# Fitting a nanobody to an aminoglycoside acetyltransferase

A glutamate on a helix, with a hydroxyl, an arginine and aromatic rings gathered around it, marked the site where the starting nanobody sat. Nearby lay a nonpolar patch and a strand lined with lysines. The target was an AAC(3)-I family aminoglycoside 3-N-acetyltransferase from Capnocytophaga stomatis. All structures and binding outcomes here were computed by a model, and none was measured in the laboratory.

Target sequence: MKLTIKIAKNTAEFKGLLWAYEDAFEWENFQIPKEDYLEKIIRDECCILLIAKQNNEVIGGLTAYLLHNYQIAKSMIYIYDFGIKKAFQNQGIGIQIIDFLKQYALENDIEEIFVSTEQNDNAQALAFYRKSGISEEFNTVNFNYFIA

Starting nanobody: QVQLVETGGGLVQAGGSLRLSCAASGRTFSTFAIAWFRQAPGTEREFVALISRSGSTNYADSVKGRFVISRDNDKNMAYLQMNSLKSEDTAIYYCGASRVLNYDDELPPDEIDYWGQGTQVTVSS

A model of the two together, with the target as the first chain:
């Protein structure tokens, strides 16, 4: 079966991606956001929604953001979510999605793609990234401010 | 960024031939699928031909057997050889580049990431 990888063009494709995330991440009680919220995200020039389709089904993809770097005049890509339905994992699909994103970066004169993921209880994701041709790996500390 | 420039359009008699060229700027030409579309006055842009990154081709039924798409990645060029031209082939022809990986059907216009400016082809009887 031939795999299609493309940028999502409409809310139907975006919902397919969200359902793939629900499966891959085992989200509990997930509700699809309202149409106008999805449309806002699709229209965001700094949001990249990649989908992988097989047999007209969205089976996975990633959500990434463009971050403008003013230290040098080149944007960076931050991978926010990256998931593939469990039934389609371990078939090299994730590498193809990363390769697509690398080509997108080259096309747009972007020199850096980065991602952060949990260090503990996250062996599958760590193994994937370590095999995906990363340039470096290092630890960071994440701090949150919750606003009431 | 990719910029595309079409050349080779013009006036030709029915039954004649023309070869359109699409010159690409930018460093990533080989990573795109290249397509030709055309638009006659009062119509929407319609698919003509596609050549994938790997060289696989797809044609609209109306041009199959008459038109041949090709590419030369070393020269950043794509071509559309148009043979046995008919008056209904009269249109502005556009080159387009798409980052879509693997598309088996006719490529819709909204999957084109970069368009050329177009070149006029006029087929007289």
């Amino acid at each position: 079966m031939k795999l299609t990888i493309k940028i999502a063009k409409n809310t139907a494709e975006f919902k397919g991606l969200l359902w793939a995330y629900e499966d891959a991440f085992e989200w509990e009680n997930f509700q699809i956001p309202k149409e106008d919220y999805l449309e806002k995200i699709i229209r965001d020039e700094c949001c990249i929604l990649l989908i992988a389709k097989q047999n007209n089904e969205v089976i996975g993809g990633l959500t990434a953001y463009l971050l403008h770097n003013y230290q040098i005049a080149k944007s960076m890509i931050y991978i926010y979510d990256f998931g593939i339905k469990k039934a389609f994992q371990n078939q090299g699909i994730g590498i193809q999605i990363i390769d697509f994103l690398k080509q997108y970066a080259l096309e747009n004169d972007i020199e850096e793609i980065f991602v952060s993921t949990e260090q503990n209880d996250n062996a599958q994701a760590l193994a994937f990234y370590r095999k995906s041709g990363i340039s470096e790996e290092f630890n960071t500390v994440n701090f949150n401010y919750f606003i009431a | 960024q990719v910029q595309l420039v079409e050349t080779g359009g013009g006036l030709v008699q029915a039954g004649g031939s023309l070869r359109l060229s699409c010159a690409a700027s930018g460093r990533t030409f080989s990573t795109f699928a290249i397509a030709w579309f055309r638009q006659a006055p009062g119509t929407e842009r319609e698919f003509v031909a596609l050549i994938s990154r790997s060289g696989s081709t797809n044609y609209a039924d109306s041009v199959k057997g008459r038109f041949v798409i090709s590419r030369d990645n070393d020269k950043n060029m794509a071509y559309l050889q148009m043979n046995s031209l008919k008056s209904e082939d009269t249109a502005i022809y556009y080159c387009g580049a798409s980052r879509v990986l693997n598309y088996d059907d006719e490529l819709p216009p909204d999957e084109i990431d970069y368009w050329g400016q177009g070149t006029q082809v006029t087929v007289s009887s």

Residues are numbered sequentially along each chain, without an antibody numbering scheme. The binder's CDR3 loop ran along target residues Lys2 to Lys9, while CDR1 rested on the helix bearing that glutamate, Glu107. Each design was built from, and compared with, the best one so far, called the baseline.

## 1. Asp113→Glu

Asp113→Glu was predicted to destabilize the complex. This CDR3 aspartate had no persistent contact with the target, yet lengthening it left the model unable to place the binder reliably. The contacts did not explain why.

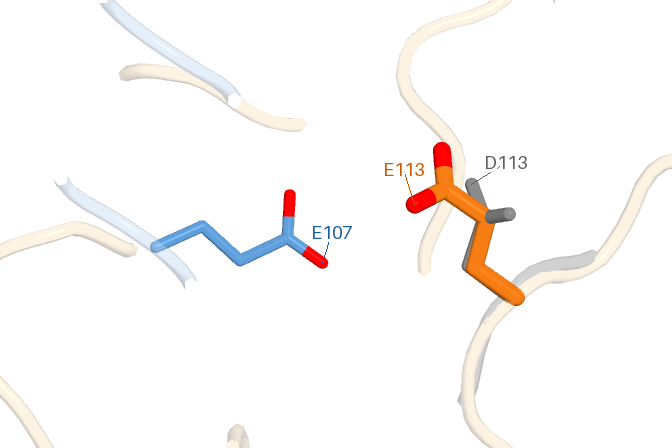
Asp113→Glu overlaid on the baseline pose near target Glu107, with the old side chain gray, the new one orange and target residues blue, as in all close-ups. Throughout, dashed lines are the polar contacts of just the one model drawn; a bond that most other predictions lack is treated as absent in the text.

## 2. Thr31→Ser

Thr31→Ser was predicted to be tolerated, with no clear gain. In CDR1, threonine lay against target Gln103, and serine kept that contact while adding a hydrogen bond. The methyl group therefore seemed dispensable, but the baseline stayed as it was.

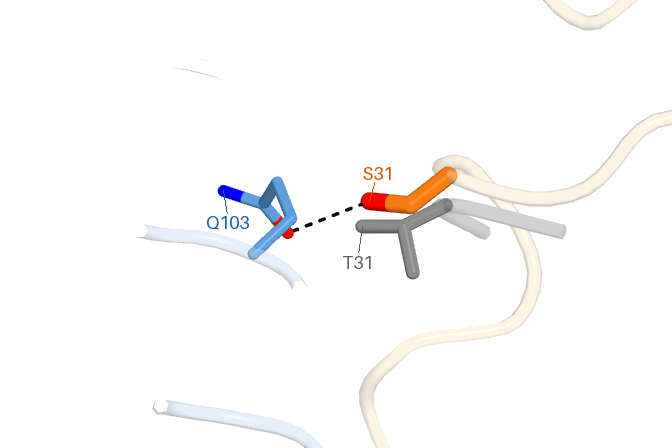
Thr31→Ser beside target Gln103.

## 3. Phe32→Trp + Tyr114→Ser

Together, Phe32→Trp + Tyr114→Ser were predicted to be damaging. Phe32 in CDR1 and Tyr114 in CDR3 had both leaned on target Glu107, and the tyrosine also hydrogen-bonded to it. With one ring enlarged and the other removed, no dependable binding geometry emerged, and neither replacement could be blamed individually.

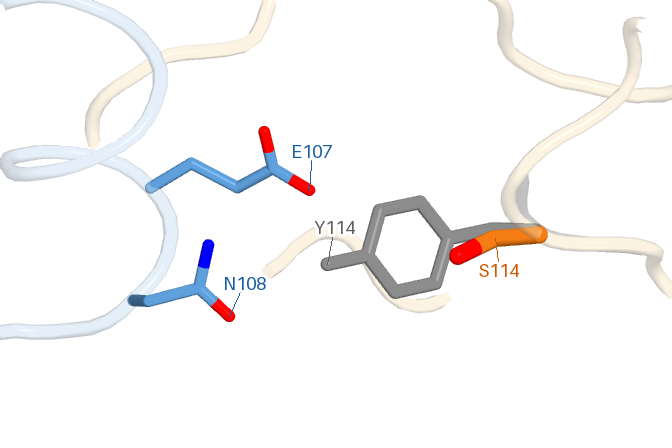
Tyr114→Ser overlaid on the baseline pose, with target Glu107 and Asn108.

## 4. Phe32→Ile

Phe32→Ile was predicted to destabilize the complex. The binder's position became uncertain once the ring against target Glu107 was gone. Isoleucine is also hydrophobic, but its branched shape may cover the glutamate less well than a flat ring.

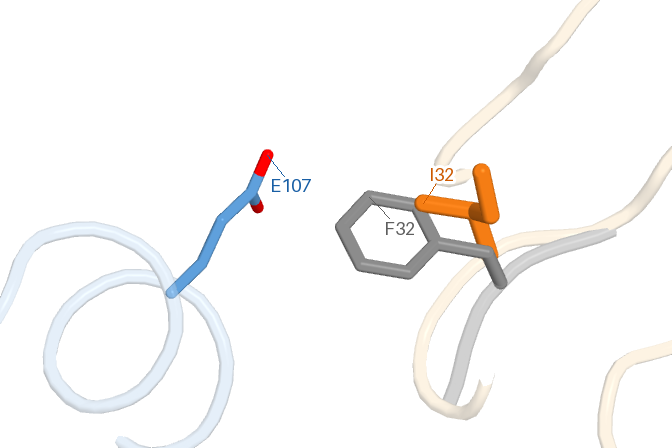
Phe32→Ile near target Glu107.

## 5. Asn102→Phe

The replacement Asn102→Phe was predicted to be damaging. This CDR3 asparagine touched target Lys2 and hydrogen-bonded to the backbone of Leu3, while its own backbone bonded to Thr4. Phenylalanine yielded no trustworthy pose, perhaps because a ring crowded this close approach to the strand.

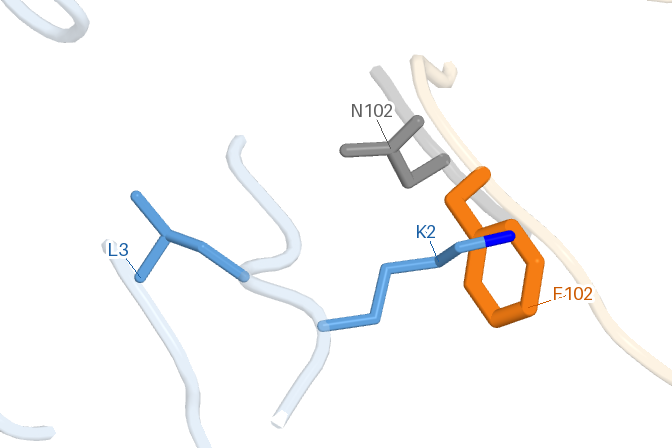
Asn102→Phe overlaid on the baseline pose, with target Lys2 and Leu3.

## 6. Asn102→His

Asn102→His was predicted to destabilize the complex. Histidine can form hydrogen bonds, but the model could not confidently recover the asparagine's arrangement against target Lys2, Leu3 and Thr4. Since polar and nonpolar rings both fared poorly, bulk was the likelier problem.

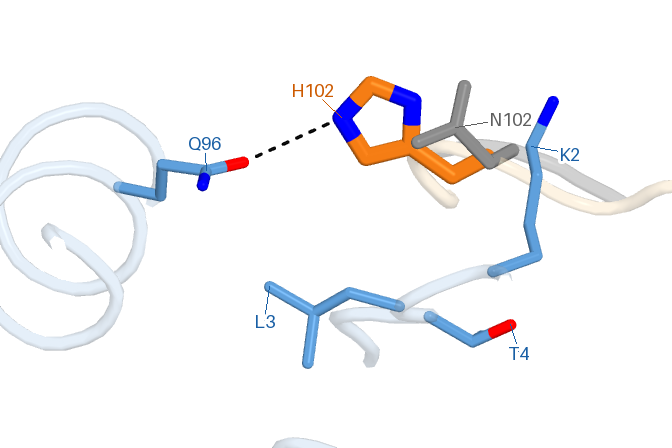
Asn102→His among target Lys2, Leu3, Thr4 and Gln96.

## 7. Tyr114→Arg

Tyr114→Arg was predicted to be damaging. Arginine could in principle form a salt bridge with target Glu107, but the docking became unreliable. In this baseline, an opposite charge apparently could not substitute for the tyrosine's ring contact and hydrogen bond.

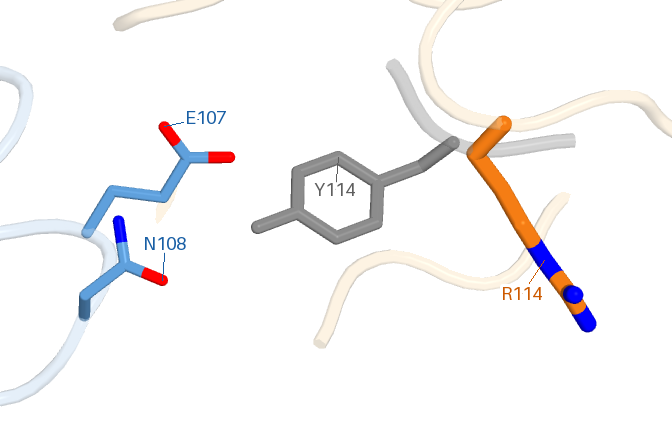
Tyr114→Arg near target Glu107 and Asn108.

## 8. Leu101→Asn

With Leu101→Asn, the complex was predicted to be destabilized. This CDR3 leucine had paired backbone to backbone with target Ile5 and also nestled against it. Asparagine offers the same backbone, yet gave no settled pose, suggesting that the pairing needed support from a hydrophobic side chain.

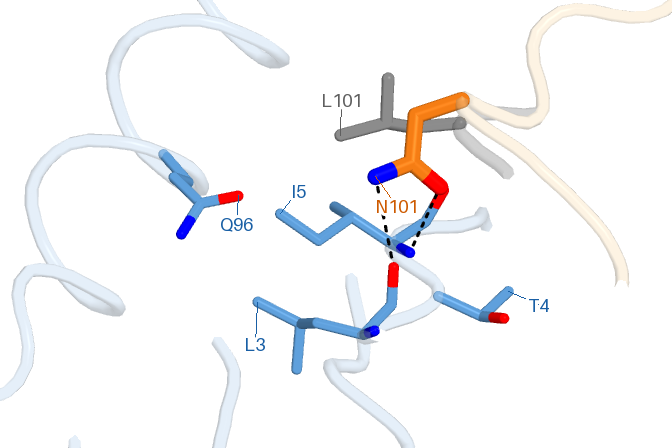
Leu101→Asn with target Leu3, Thr4, Ile5 and Gln96.

## 9. Thr28→Pro

Thr28→Pro was predicted to be damaging. The CDR1 threonine had rested on target Leu106, and with proline the placement was doubtful. Proline removes both a hydroxyl and a backbone NH and restricts the loop's shape, any of which might have mattered.

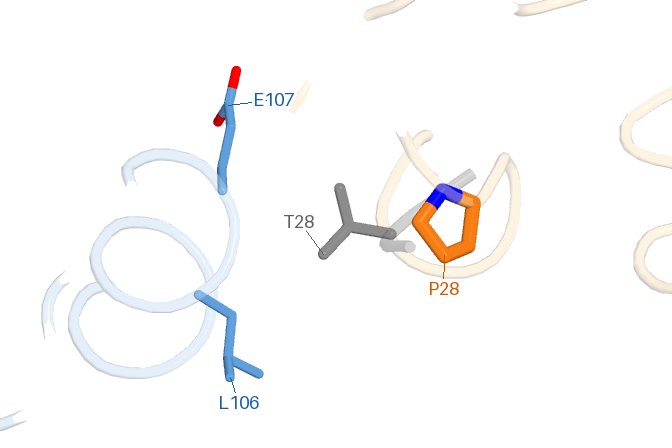
Thr28→Pro beside target Leu106 and Glu107.

## 10. Leu101→Trp

Leu101→Trp was predicted to stabilize the complex greatly. Tryptophan preserved the backbone hydrogen bond and packing with target Ile5, and reached across to Asp99 and Phe100 on the target helix. Its broad indole probably covered surface that leucine had left open. Elsewhere, binder Asp113 gained a salt bridge with target Lys9. This design became the baseline.

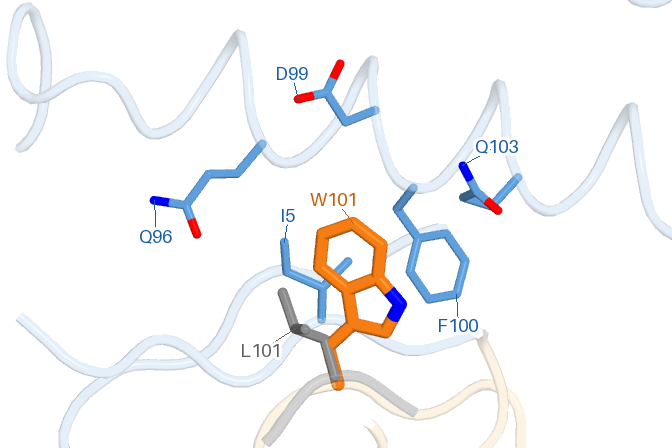
Leu101→Trp among target Ile5, Gln96, Asp99, Phe100 and Gln103.

## 11. Trp101→Phe

Trp101→Phe was predicted to be severely damaging. Phenylalanine still held target Ile5 but no longer reached Asp99 or Phe100. Binder Asp113 lost its salt bridge to target Lys9, although binder Asp104 gained packing against target Lys2. Aromatic character alone seemed insufficient without the span of the indole, and Trp101 was retained.

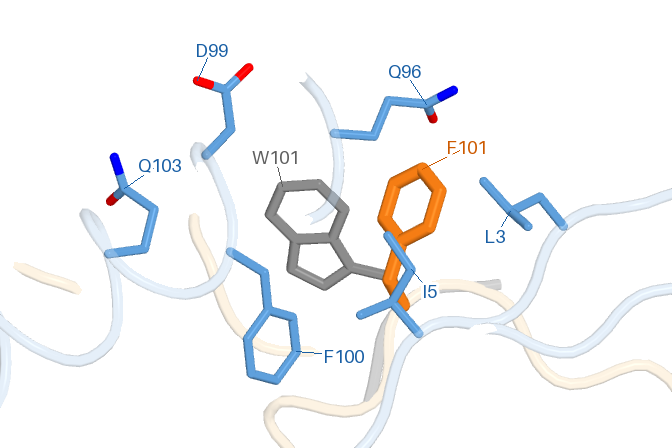
Trp101→Phe with target Leu3, Ile5, Gln96, Asp99, Phe100 and Gln103.

## 12. Arg99→Lys

Arg99→Lys was predicted to destabilize the complex sharply. In CDR3, the arginine lay across target Ile7, Phe100 and Tyr104 and formed a salt bridge with Glu107. Lysine preserved the charge but produced no credible pose, hinting that arginine's longer reach and flat guanidinium group mattered for packing.

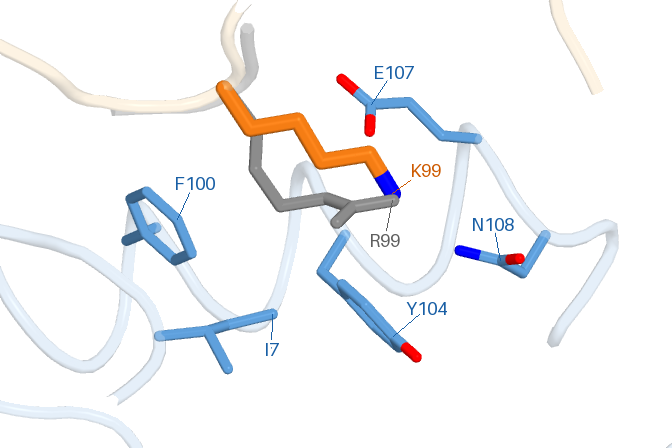
Arg99→Lys with target Ile7, Phe100, Tyr104, Glu107 and Asn108.

## 13. Arg99→Leu

Arg99→Leu was predicted to be highly damaging. Leucine still met target Phe100 and Tyr104 but gave up the Ile7 contact and the Glu107 salt bridge. A new contact between binder Trp101 and target Gln103 did not compensate. Leucine was plausibly too small to span this patch.

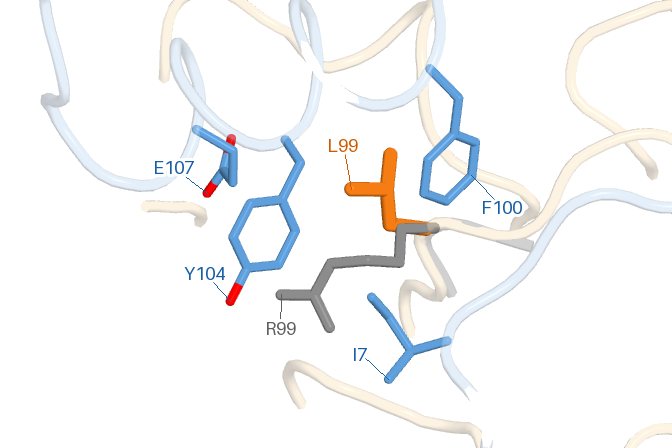
Arg99→Leu facing target Ile7, Phe100, Tyr104 and Glu107.

## 14. Val100→Ile + Asn102→Gly

The pair Val100→Ile + Asn102→Gly was predicted to be advantageous. In CDR3, valine had touched target Lys6, and the larger isoleucine also reached Thr4. Glycine gave up the asparagine's contacts with target Lys2 and Leu3 but kept the backbone hydrogen bond to Thr4. Binder Arg99 gained packing on target Glu107, as did binder Trp101 on target Gln103.

The loop may have settled more snugly, though neither replacement was tested alone. Both were carried into the new baseline.

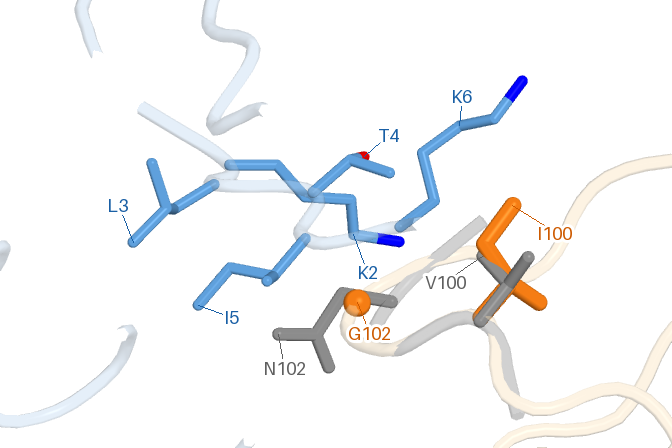
Val100→Ile + Asn102→Gly along target Lys2, Leu3, Thr4, Ile5 and Lys6.

## 15. Tyr114→Gln

Tyr114→Gln was predicted to destabilize the complex. Despite its hydrogen-bonding amide, glutamine made no lasting contact with the target, so the tyrosine's hold on Glu107 disappeared. Binder Arg99 also slipped off target Ile7, suggesting that the ring had helped position it.

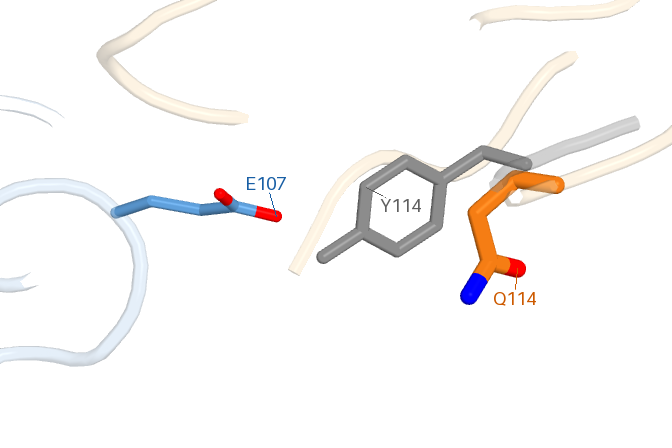
Tyr114→Gln near target Glu107.

## 16. Arg99→Trp

Arg99→Trp was predicted to stabilize the complex. Tryptophan kept the packing on target Ile7, Phe100, Tyr104 and Glu107 and added Gln103. It sacrificed the salt bridge, but also removed a positive charge from beside target Lys9. Read alongside lysine and leucine, this suggested that broad, flat coverage mattered more here than charge.

The contacts around target Glu107 also shifted. Binder Gln1 and Tyr114 let go of it, framework Val2 moved against it, and CDR1 Arg27 formed a backbone hydrogen bond to it while touching target Leu106. This design became the baseline.

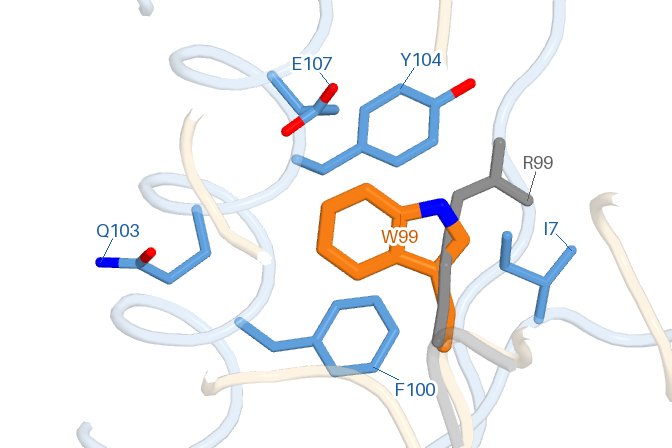
Arg99→Trp against target Ile7, Phe100, Gln103, Tyr104 and Glu107.

## 17. Asp104→Asn

Asp104→Asn was predicted to be tolerated, leaving stability about unchanged. The CDR3 aspartate's salt bridge with target Lys2 became a hydrogen bond, so a neutral polar partner appeared adequate. The baseline kept its aspartate.

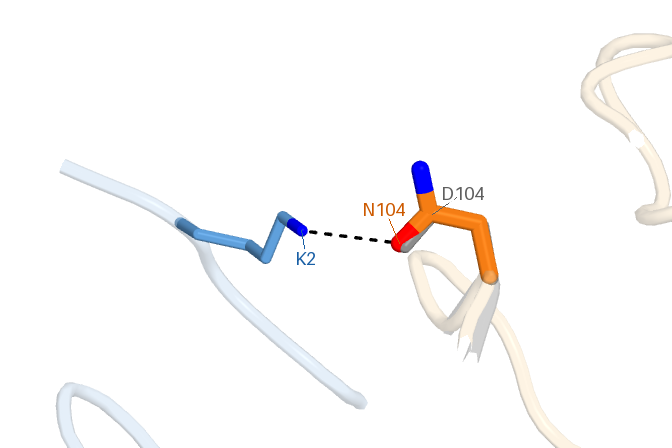
Asp104→Asn beside target Lys2.

## What this target wants from a binder

The best design overall was design 16, carrying Arg99→Trp + Val100→Ile + Leu101→Trp + Asn102→Gly. Its interface was modelled with confidence, and it was predicted to form a far more stable complex than the starting nanobody.

Final nanobody: QVQLVETGGGLVQAGGSLRLSCAASGRTFSTFAIAWFRQAPGTEREFVALISRSGSTNYADSVKGRFVISRDNDKNMAYLQMNSLKSEDTAIYYCGASWIWGYDDELPPDEIDYWGQGTQVTVSS

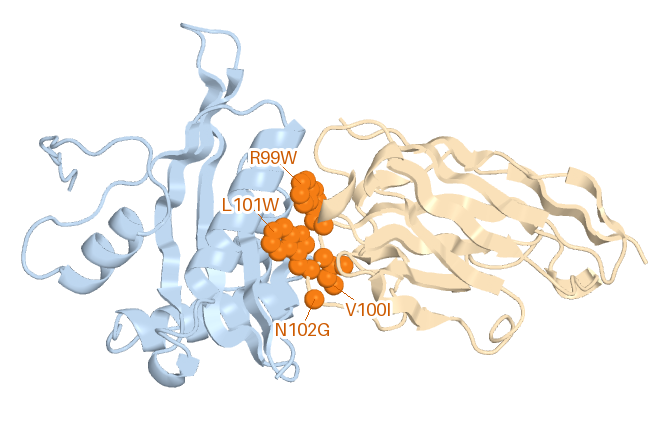
The whole final complex, with the target pale blue, the binder pale orange and side chains that differ from the start as orange spheres.

The predictions favored large, flat side chains at binder positions 99 and 101. Trp99 covered target Ile7, Phe100, Gln103, Tyr104 and Glu107, while Trp101 packed on target Asp99, Phe100 and Gln103. Along the target strand, they favored backbone hydrogen bonds from binder 101 to Ile5 and from binder 102 to Thr4, with Ile100 and Gly102 supported only as a pair.

In CDR1, they favored keeping Phe32 against target Glu107 and Thr28, which in the final model also hydrogen-bonded to it. Either small hydroxyl residue served at position 31. Binder Asp104, Glu111 and Asp113 paired with target Lys2, Lys6 and Lys9 respectively, although the charge at 104 appeared optional.

The predictions argued against lysine or leucine at binder 99, side chains smaller than tryptophan at 101, rings at 102, proline at 28, isoleucine at 32 and glutamate at 113. They also disfavored replacing Tyr114, though that was tested only while it still touched the target.